# Designing a nanobody against a BFN domain-containing protein

A leucine on a beta strand lies at the heart of this site on the target, a BFN domain-containing protein from a Candidatus Rokubacteria bacterium. All structures and effects on binding described here come from computer prediction, not experiment.

Target sequence: MDAPVSSKAAPAKMVHFLADLLTELRVPGTLVAVEVEDASYRVTLALAERGLAVYPLSAWDVSRSLRGDPAAREALGRTLARLVAGTAG

Starting nanobody: QVQLVESGGGLVQPGGSLRLSCVASGFSDSNYVDNWFRQAPGKEREFVAGVLSRGRIYYYADSVKGRFTVSRDDAKNTVYLQMNSLKPEDTGVYYCKRGYTNRWDHLWGQGTQVTVSS

Co-folded model of the target and the binder:
Amino acid sequence: MDAPVSSKAAPAKMVHFLADLLTELRVPGTLVAVEVEDASYRVTLALAERGLAVYPLSAWDVSRSLRGDPAAREALGRTLARLVAGTAG
Amino acid sequence: QVQLVESGGGLVQPGGSLRLSCVASGFSDSNYVDNWFRQAPGKEREFVAGVLSRGRIYYYADSVKGRFTVSRDDAKNTVYLQMNSLKPEDTGVYYCKRGYTNRWDHLWGQGTQVTVSS
Repeated sequence: MDAPVSSKAAPAKMVHFLADLLTELRVPGTLVAVEVEDASYRVTLALAERGLAVYPLSAWDVSRSLRGDPAAREALGRTLARLVAGTAG
Repeated sequence: QVQLVESGGGLVQPGGSLRLSCVASGFSDSNYVDNWFRQAPGKEREFVAGVLSRGRIYYYADSVKGRFTVSRDDAKNTVYLQMNSLKPEDTGVYYCKRGYTNRWDHLWGQGTQVTVSS
């Protein structure tokens, strides 16, 4: 039973921003894809010991981080760290 | 609720091919990731290949690129690993894992043995 897929590849500028952010925050793994679906960015990482994993990020949090809001950037970093640690299990 | 069952393993000569299947039984969401891992005796489990449920995003470990292909048949809720040009170092138990981001429901299969030997 498949639902239709309605996500689209994110704009190149957003992919670049997220790649830089992940590097700066020392999030492990390789960025494989960024997709947009509704109010979320779906970030796909390849993690050396955990494989391919998808992390949903709020478009609101990403947008504020892109605009330079340091609290949003910190919150996004904490969210990513928690998500990656959760898939470690 | 959901189970993953691997099959298709066996004994094969170097240079040979095998096709592994991982069938998910039970309810299936449309938004998941399937990964193949393998574990040789005395070694840590290592990533082999992965694919998103929505079909077009794939990733392969460097050691298998060009030799292995992951695919899926969504109607059968099955993910496949086509393994070509097999080498003795590909020997191990192969596991499929299905998961969702930040959720409890990372599921593992029981594994299927692949042995590449003369």

Each chain is numbered sequentially, without an antibody numbering scheme. The leucine is target L52, and binder V33, N35, L52 and Y59 gather around it. Each round edits the parent sequence, meaning the best design so far, and is compared with it.

1. How does binding shift with L52Y and I57W, both in CDR2? Result: Predicted binding shifts downward. In the parent, binder L52 rests on target L52 and V54, and binder I57 on target A33 and E35. The variant has no reliable pose. The aromatic rings may be too bulky, but neither can be blamed alone.

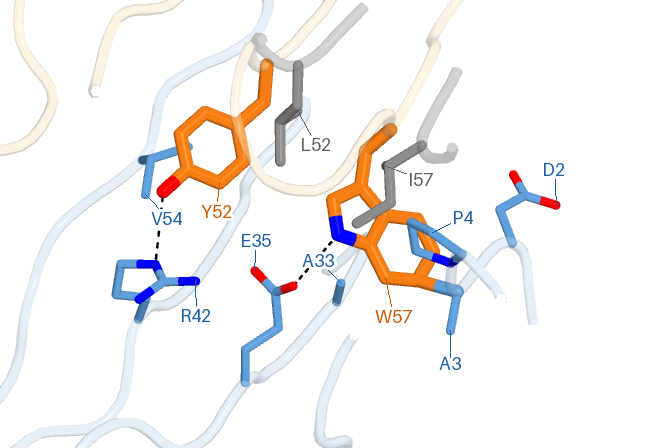
L52Y and I57W near target A33, E35, R42 and V54, with old side chains gray, new ones orange and target residues blue. Only one of the repeated predictions is pictured each time, with dashes for its possible hydrogen bonds; the description keeps to bonds found in a majority of the models.

2. How does L52T fare against the parent sequence? Result: It fares better in the prediction and is carried forward. Threonine keeps leucine's contacts with target L52 and V54, so the contacts do not explain the gain. A shorter side chain may simply fit more comfortably.

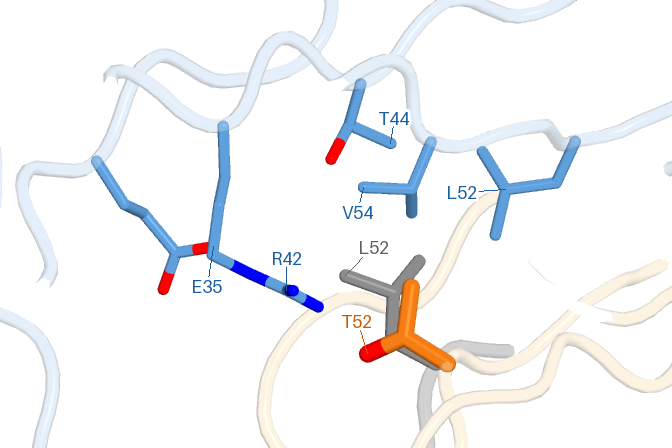
L52T with target E35, R42, T44, L52 and V54.

3. What does N31D, in CDR1, do to the bound state? Result: The modelled bound state is stabilised, and the edit is kept. Asparagine only grazes target R42, whereas the similarly sized but negative aspartate forms a salt bridge with it, the likely source of the gain. Binder W104 also picks up contact with target A88.

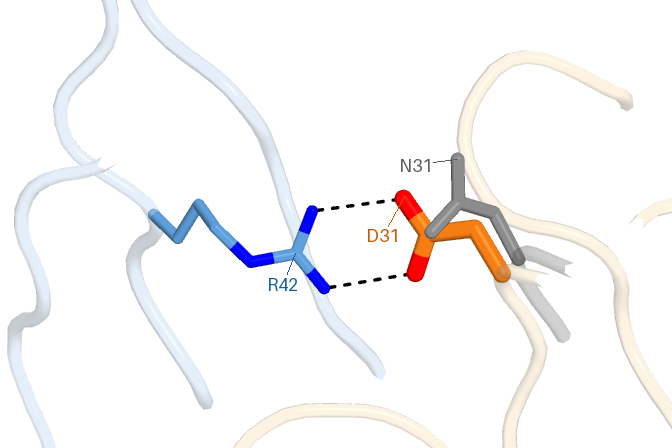
N31D with target R42.

4. Which way does binding move with G50V and G55K, in CDR2? Result: Predicted binding moves sharply downward. Binder G50 lightly touches target L52, and binder G55 brushes target V5, S7 and E35. The variant finds no dependable pose. Either glycine could supply needed room or backbone flexibility, and this pair cannot tell which.

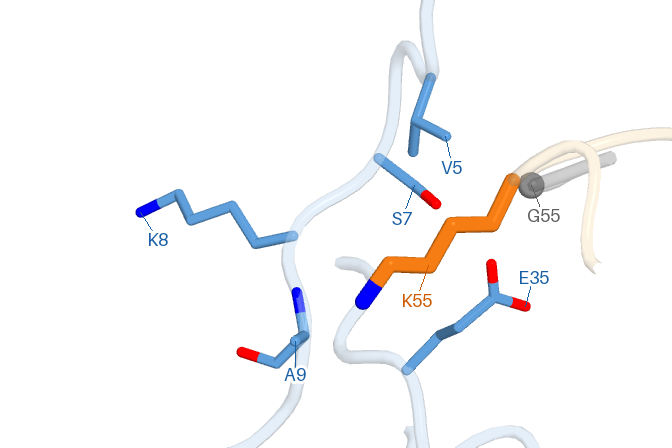
G55K with target V5, S7, K8, A9 and E35.

5. How does R54F, in CDR2, compare with the parent sequence? Result: It is predicted to fare worse. Arginine forms a salt bridge with target E37 while lying against the like-charged target R42. Phenylalanine packs on target E35, R42 and V54 but cannot pair charges, and binder T52, K97 and W104 lose contacts too. The bridge seems worth more than the new packing.

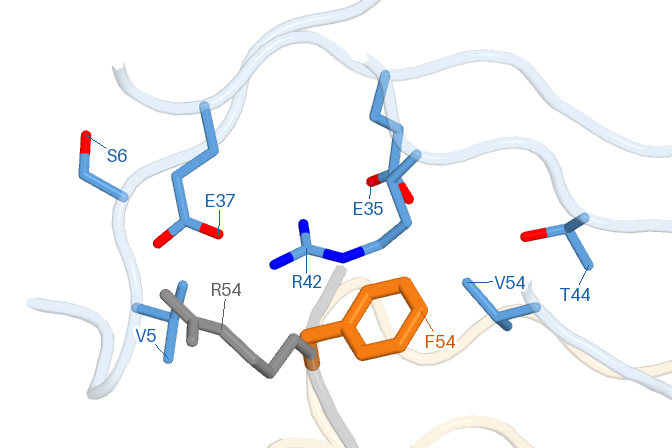
R54F with target V5, E35, E37, R42 and V54.

6. What is the impact of Y58T in CDR2 and T101V in CDR3 on the bound state? Result: It is stabilised in the model, and both edits join the parent sequence. Binder position 58 skims target V32 before and after, and position 101 stays on target V54 and P56. Valine swaps a hydroxyl for a methyl, which may suit that nonpolar patch, but neither edit is tested alone. The gain comes although binder T52 leaves target L52, binder W104 leaves target A88, and binder K97 loses its hydrogen bond to the target R50 backbone.

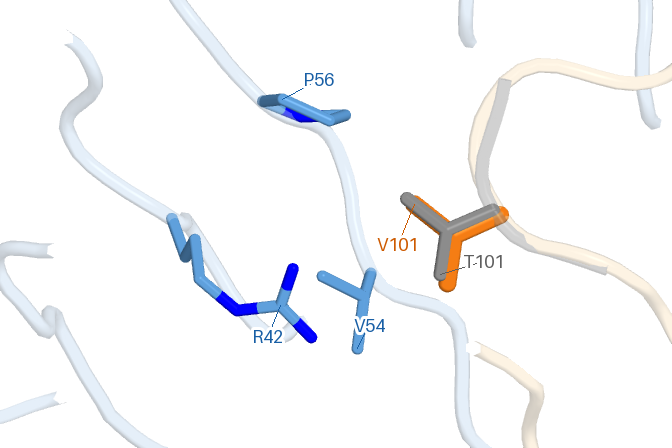
T101V with target R42, V54 and P56.

7. Does binding shift with N35Q in CDR1 and T52S in CDR2? Result: It shifts downward in the prediction. Glutamine keeps asparagine's packing on target G51 and L52 and its hydrogen bond to the latter's backbone. Serine, lacking threonine's methyl, hardly reaches target V54, and binder V33 loses target A53. Looser packing is a plausible cause, though either edit could be responsible.

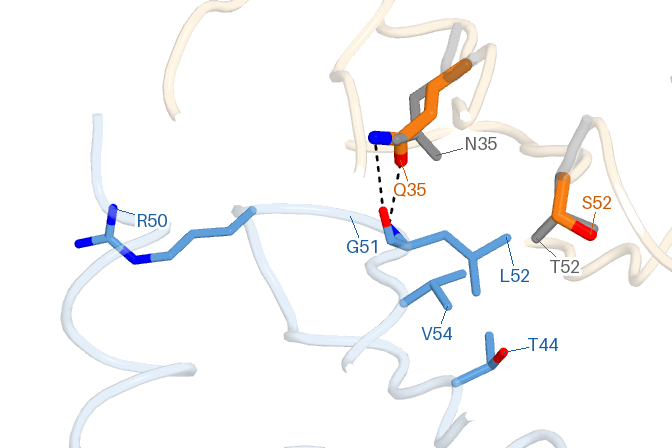
N35Q and T52S with target R50, G51, L52 and V54.

8. How does N35Y fare against the target? Result: It fares worse than the parent in the model. Tyrosine still packs on target L52 and bonds to its backbone, but gives up target G51. Binder V33 loses target A53 and V54, and binder F37 loses target R50. The ring probably pushes its neighbours off the target.

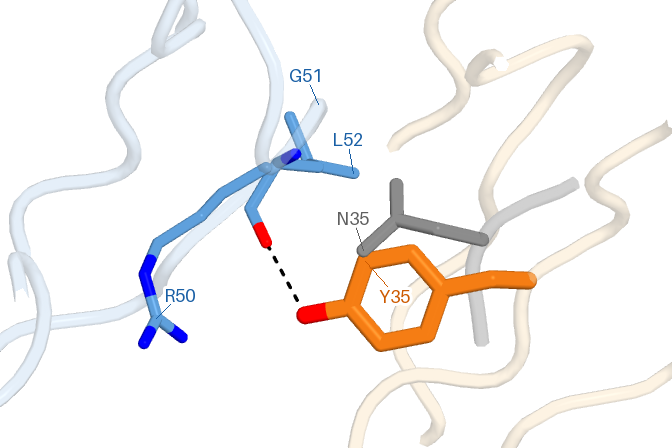
N35Y with target R50, G51 and L52.

9. How does W104F, in CDR3, affect the bound state? Result: The computed bound state is essentially unaltered, and the parent stays. Tryptophan lies on the target's helical G86 and T87, while the smaller phenylalanine reaches only G86. The contact with target T87 appears to add little.

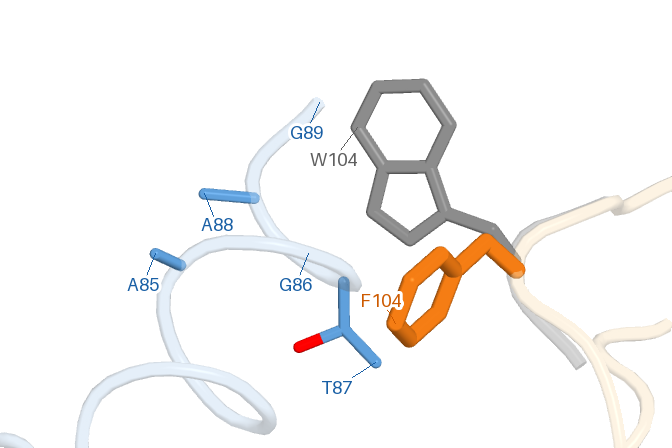
W104F with target A85, G86, T87, A88 and G89.

10. Is there any shift in binding with H106Y, in CDR3? Result: Predicted binding hardly shifts, so histidine remains. It has no lasting target contact, whereas tyrosine reaches G89 at the end of the target chain and binder V33 loses target A53. Touching a terminal glycine probably buries too little surface to help.

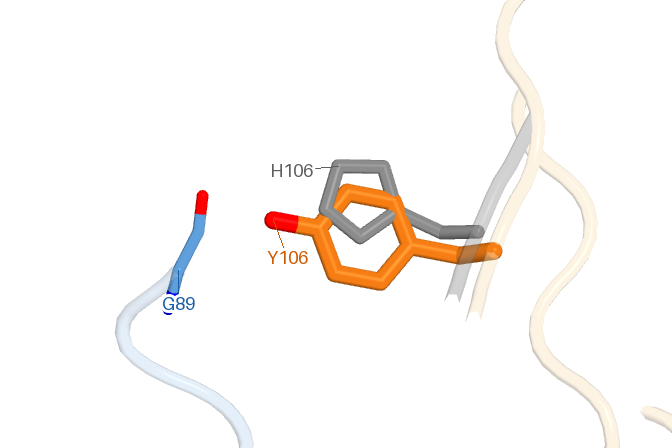
H106Y with target G89.

11. How does Y59S, in CDR2, measure up to the parent sequence? Result: It is expected to fare worse. Tyrosine covers target V32, A46 and L52, while serine only just touches the last two. Binder T52 and I57 change partners, and binder R54 stops packing on target R42. The broad ring likely shields this hydrophobic patch as serine cannot.

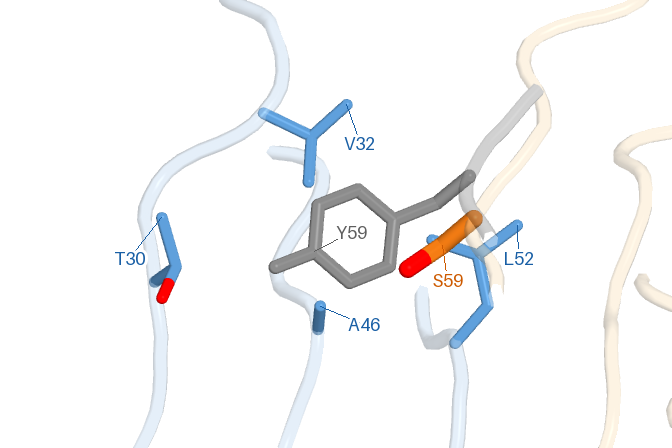
Y59S with target T30, V32, A46 and L52.

12. What happens to the bound state with T52I? Result: The modelled bound state is destabilised. Threonine rests on target V54, and isoleucine adds target L52. However, binder V33 loses target A53, and binder R54 no longer packs on target R42. As with the original leucine, extra bulk may disturb the surrounding fit.

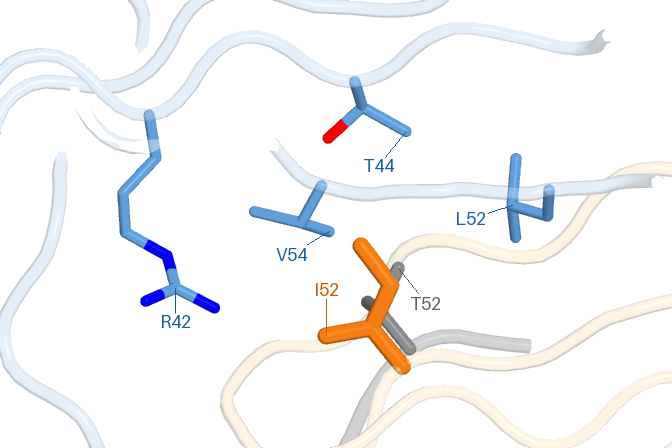
T52I with target R42, T44, L52 and V54.

13. How does binding respond to G50T? Result: Predicted binding shifts steeply downward. Where glycine only brushes target L52, threonine presses on target G51 and L52. Binder I57 gains target T44 and L52, but binder V33 loses target A53 and V54, and binder N35 loses target G51. The added side chain seems to wedge into space needed for a close approach.

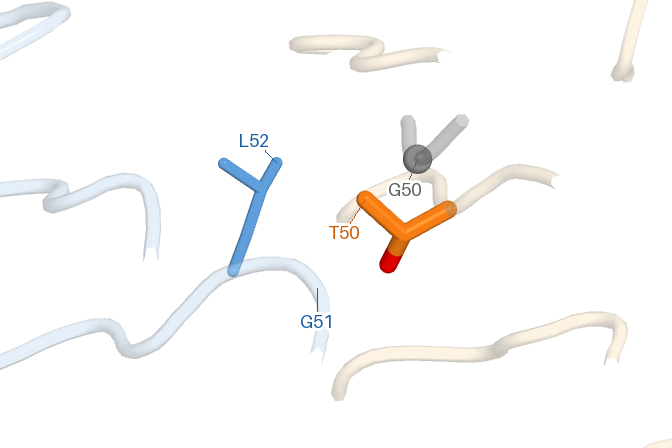
G50T with target G51 and L52.

14. How does T52R perform beside the parent sequence? Result: It fares worse in the prediction. Arginine keeps threonine's contact with target V54 and forms a salt bridge with target E35, but sits near the positive target R42. Binder D31 now lies near the negative target E37, and binder V33 loses target L52 and A53. Repulsion and bulk probably outweigh the new bridge.

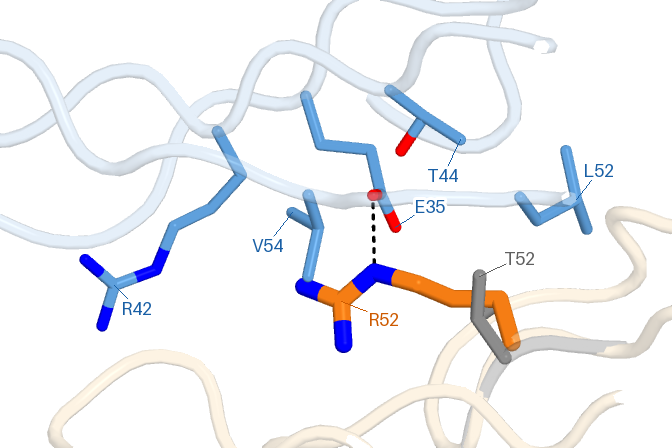
T52R with target E35, R42, T44, L52 and V54.

15. What do G50D and Y59K together do to the bound state? Result: It is strongly destabilised in the model. Both parent residues face target L52, with binder Y59 also covering target V32 and A46, and the variant yields no trustworthy pose. Charges are costly to bury against hydrophobic surface, but the two edits' shares cannot be separated.

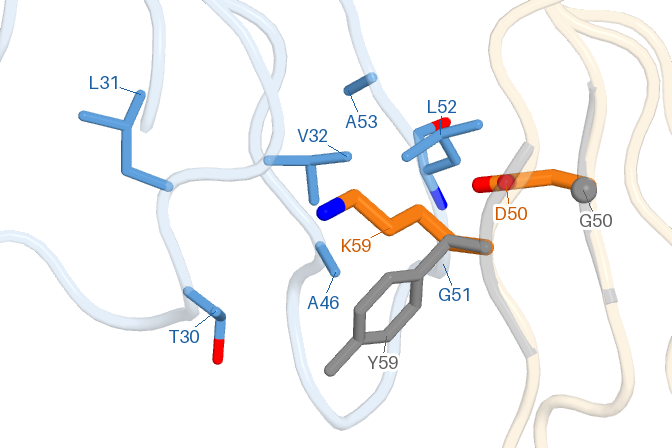
G50D and Y59K, laid onto the parent's pose, with target V32, A46, G51 and L52.

16. Where does binding go with I57V, in CDR2? Result: Predicted binding stays about level, and isoleucine is retained. The shorter valine keeps target A33 but no longer reaches target E35, and binder R54 loses target V5. Those contacts appear to matter little here.

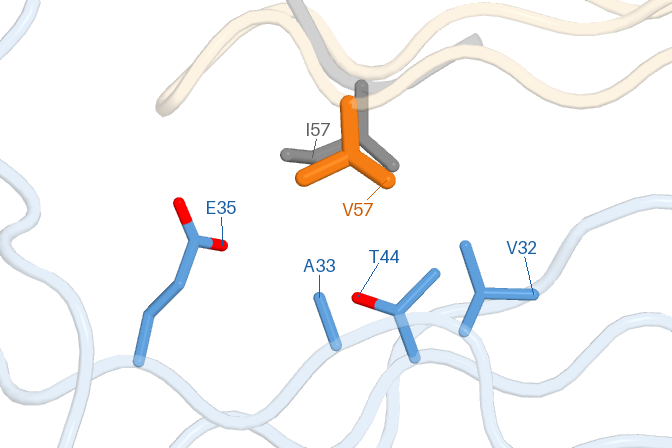
I57V with target V32, A33, E35 and T44.

The best design overall carries N31D, L52T, Y58T and T101V. It is predicted to bind far better than the start, with moderate confidence in its modelled interface.

Final nanobody: QVQLVESGGGLVQPGGSLRLSCVASGFSDSDYVDNWFRQAPGKEREFVAGVTSRGRITYYADSVKGRFTVSRDDAKNTVYLQMNSLKPEDTGVYYCKRGYVNRWDHLWGQGTQVTVSS

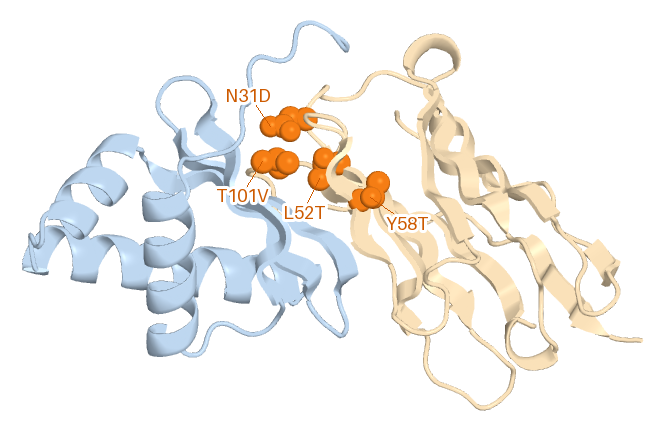
The whole final complex, with the target pale blue, the binder pale orange and side chains that differ from the start as orange spheres.

The predictions favor a close fit over the target strand from G51 to V54. Binder V33 packs along it, N35 bonds to its backbone, and the ring of Y59 covers target V32, A46 and L52. Binder position 50 does best as glycine, with every variant that replaces it doing far worse, and position 52 prefers a compact threonine to leucine, isoleucine or arginine. Binder V101 meets target V54 and P56, though its benefit is seen only together with Y58T.

Beside this core, the predictions favor complementary charges, with binder D31 facing target R42 and binder R54 facing target E37. There is more freedom at binder positions 57 (isoleucine or valine), 104 (tryptophan or phenylalanine) and 106 (histidine or tyrosine). They advise against a side chain at binder position 50, bulk at 35 or 52, a small polar residue at 59, and any new contact that costs the surrounding packing.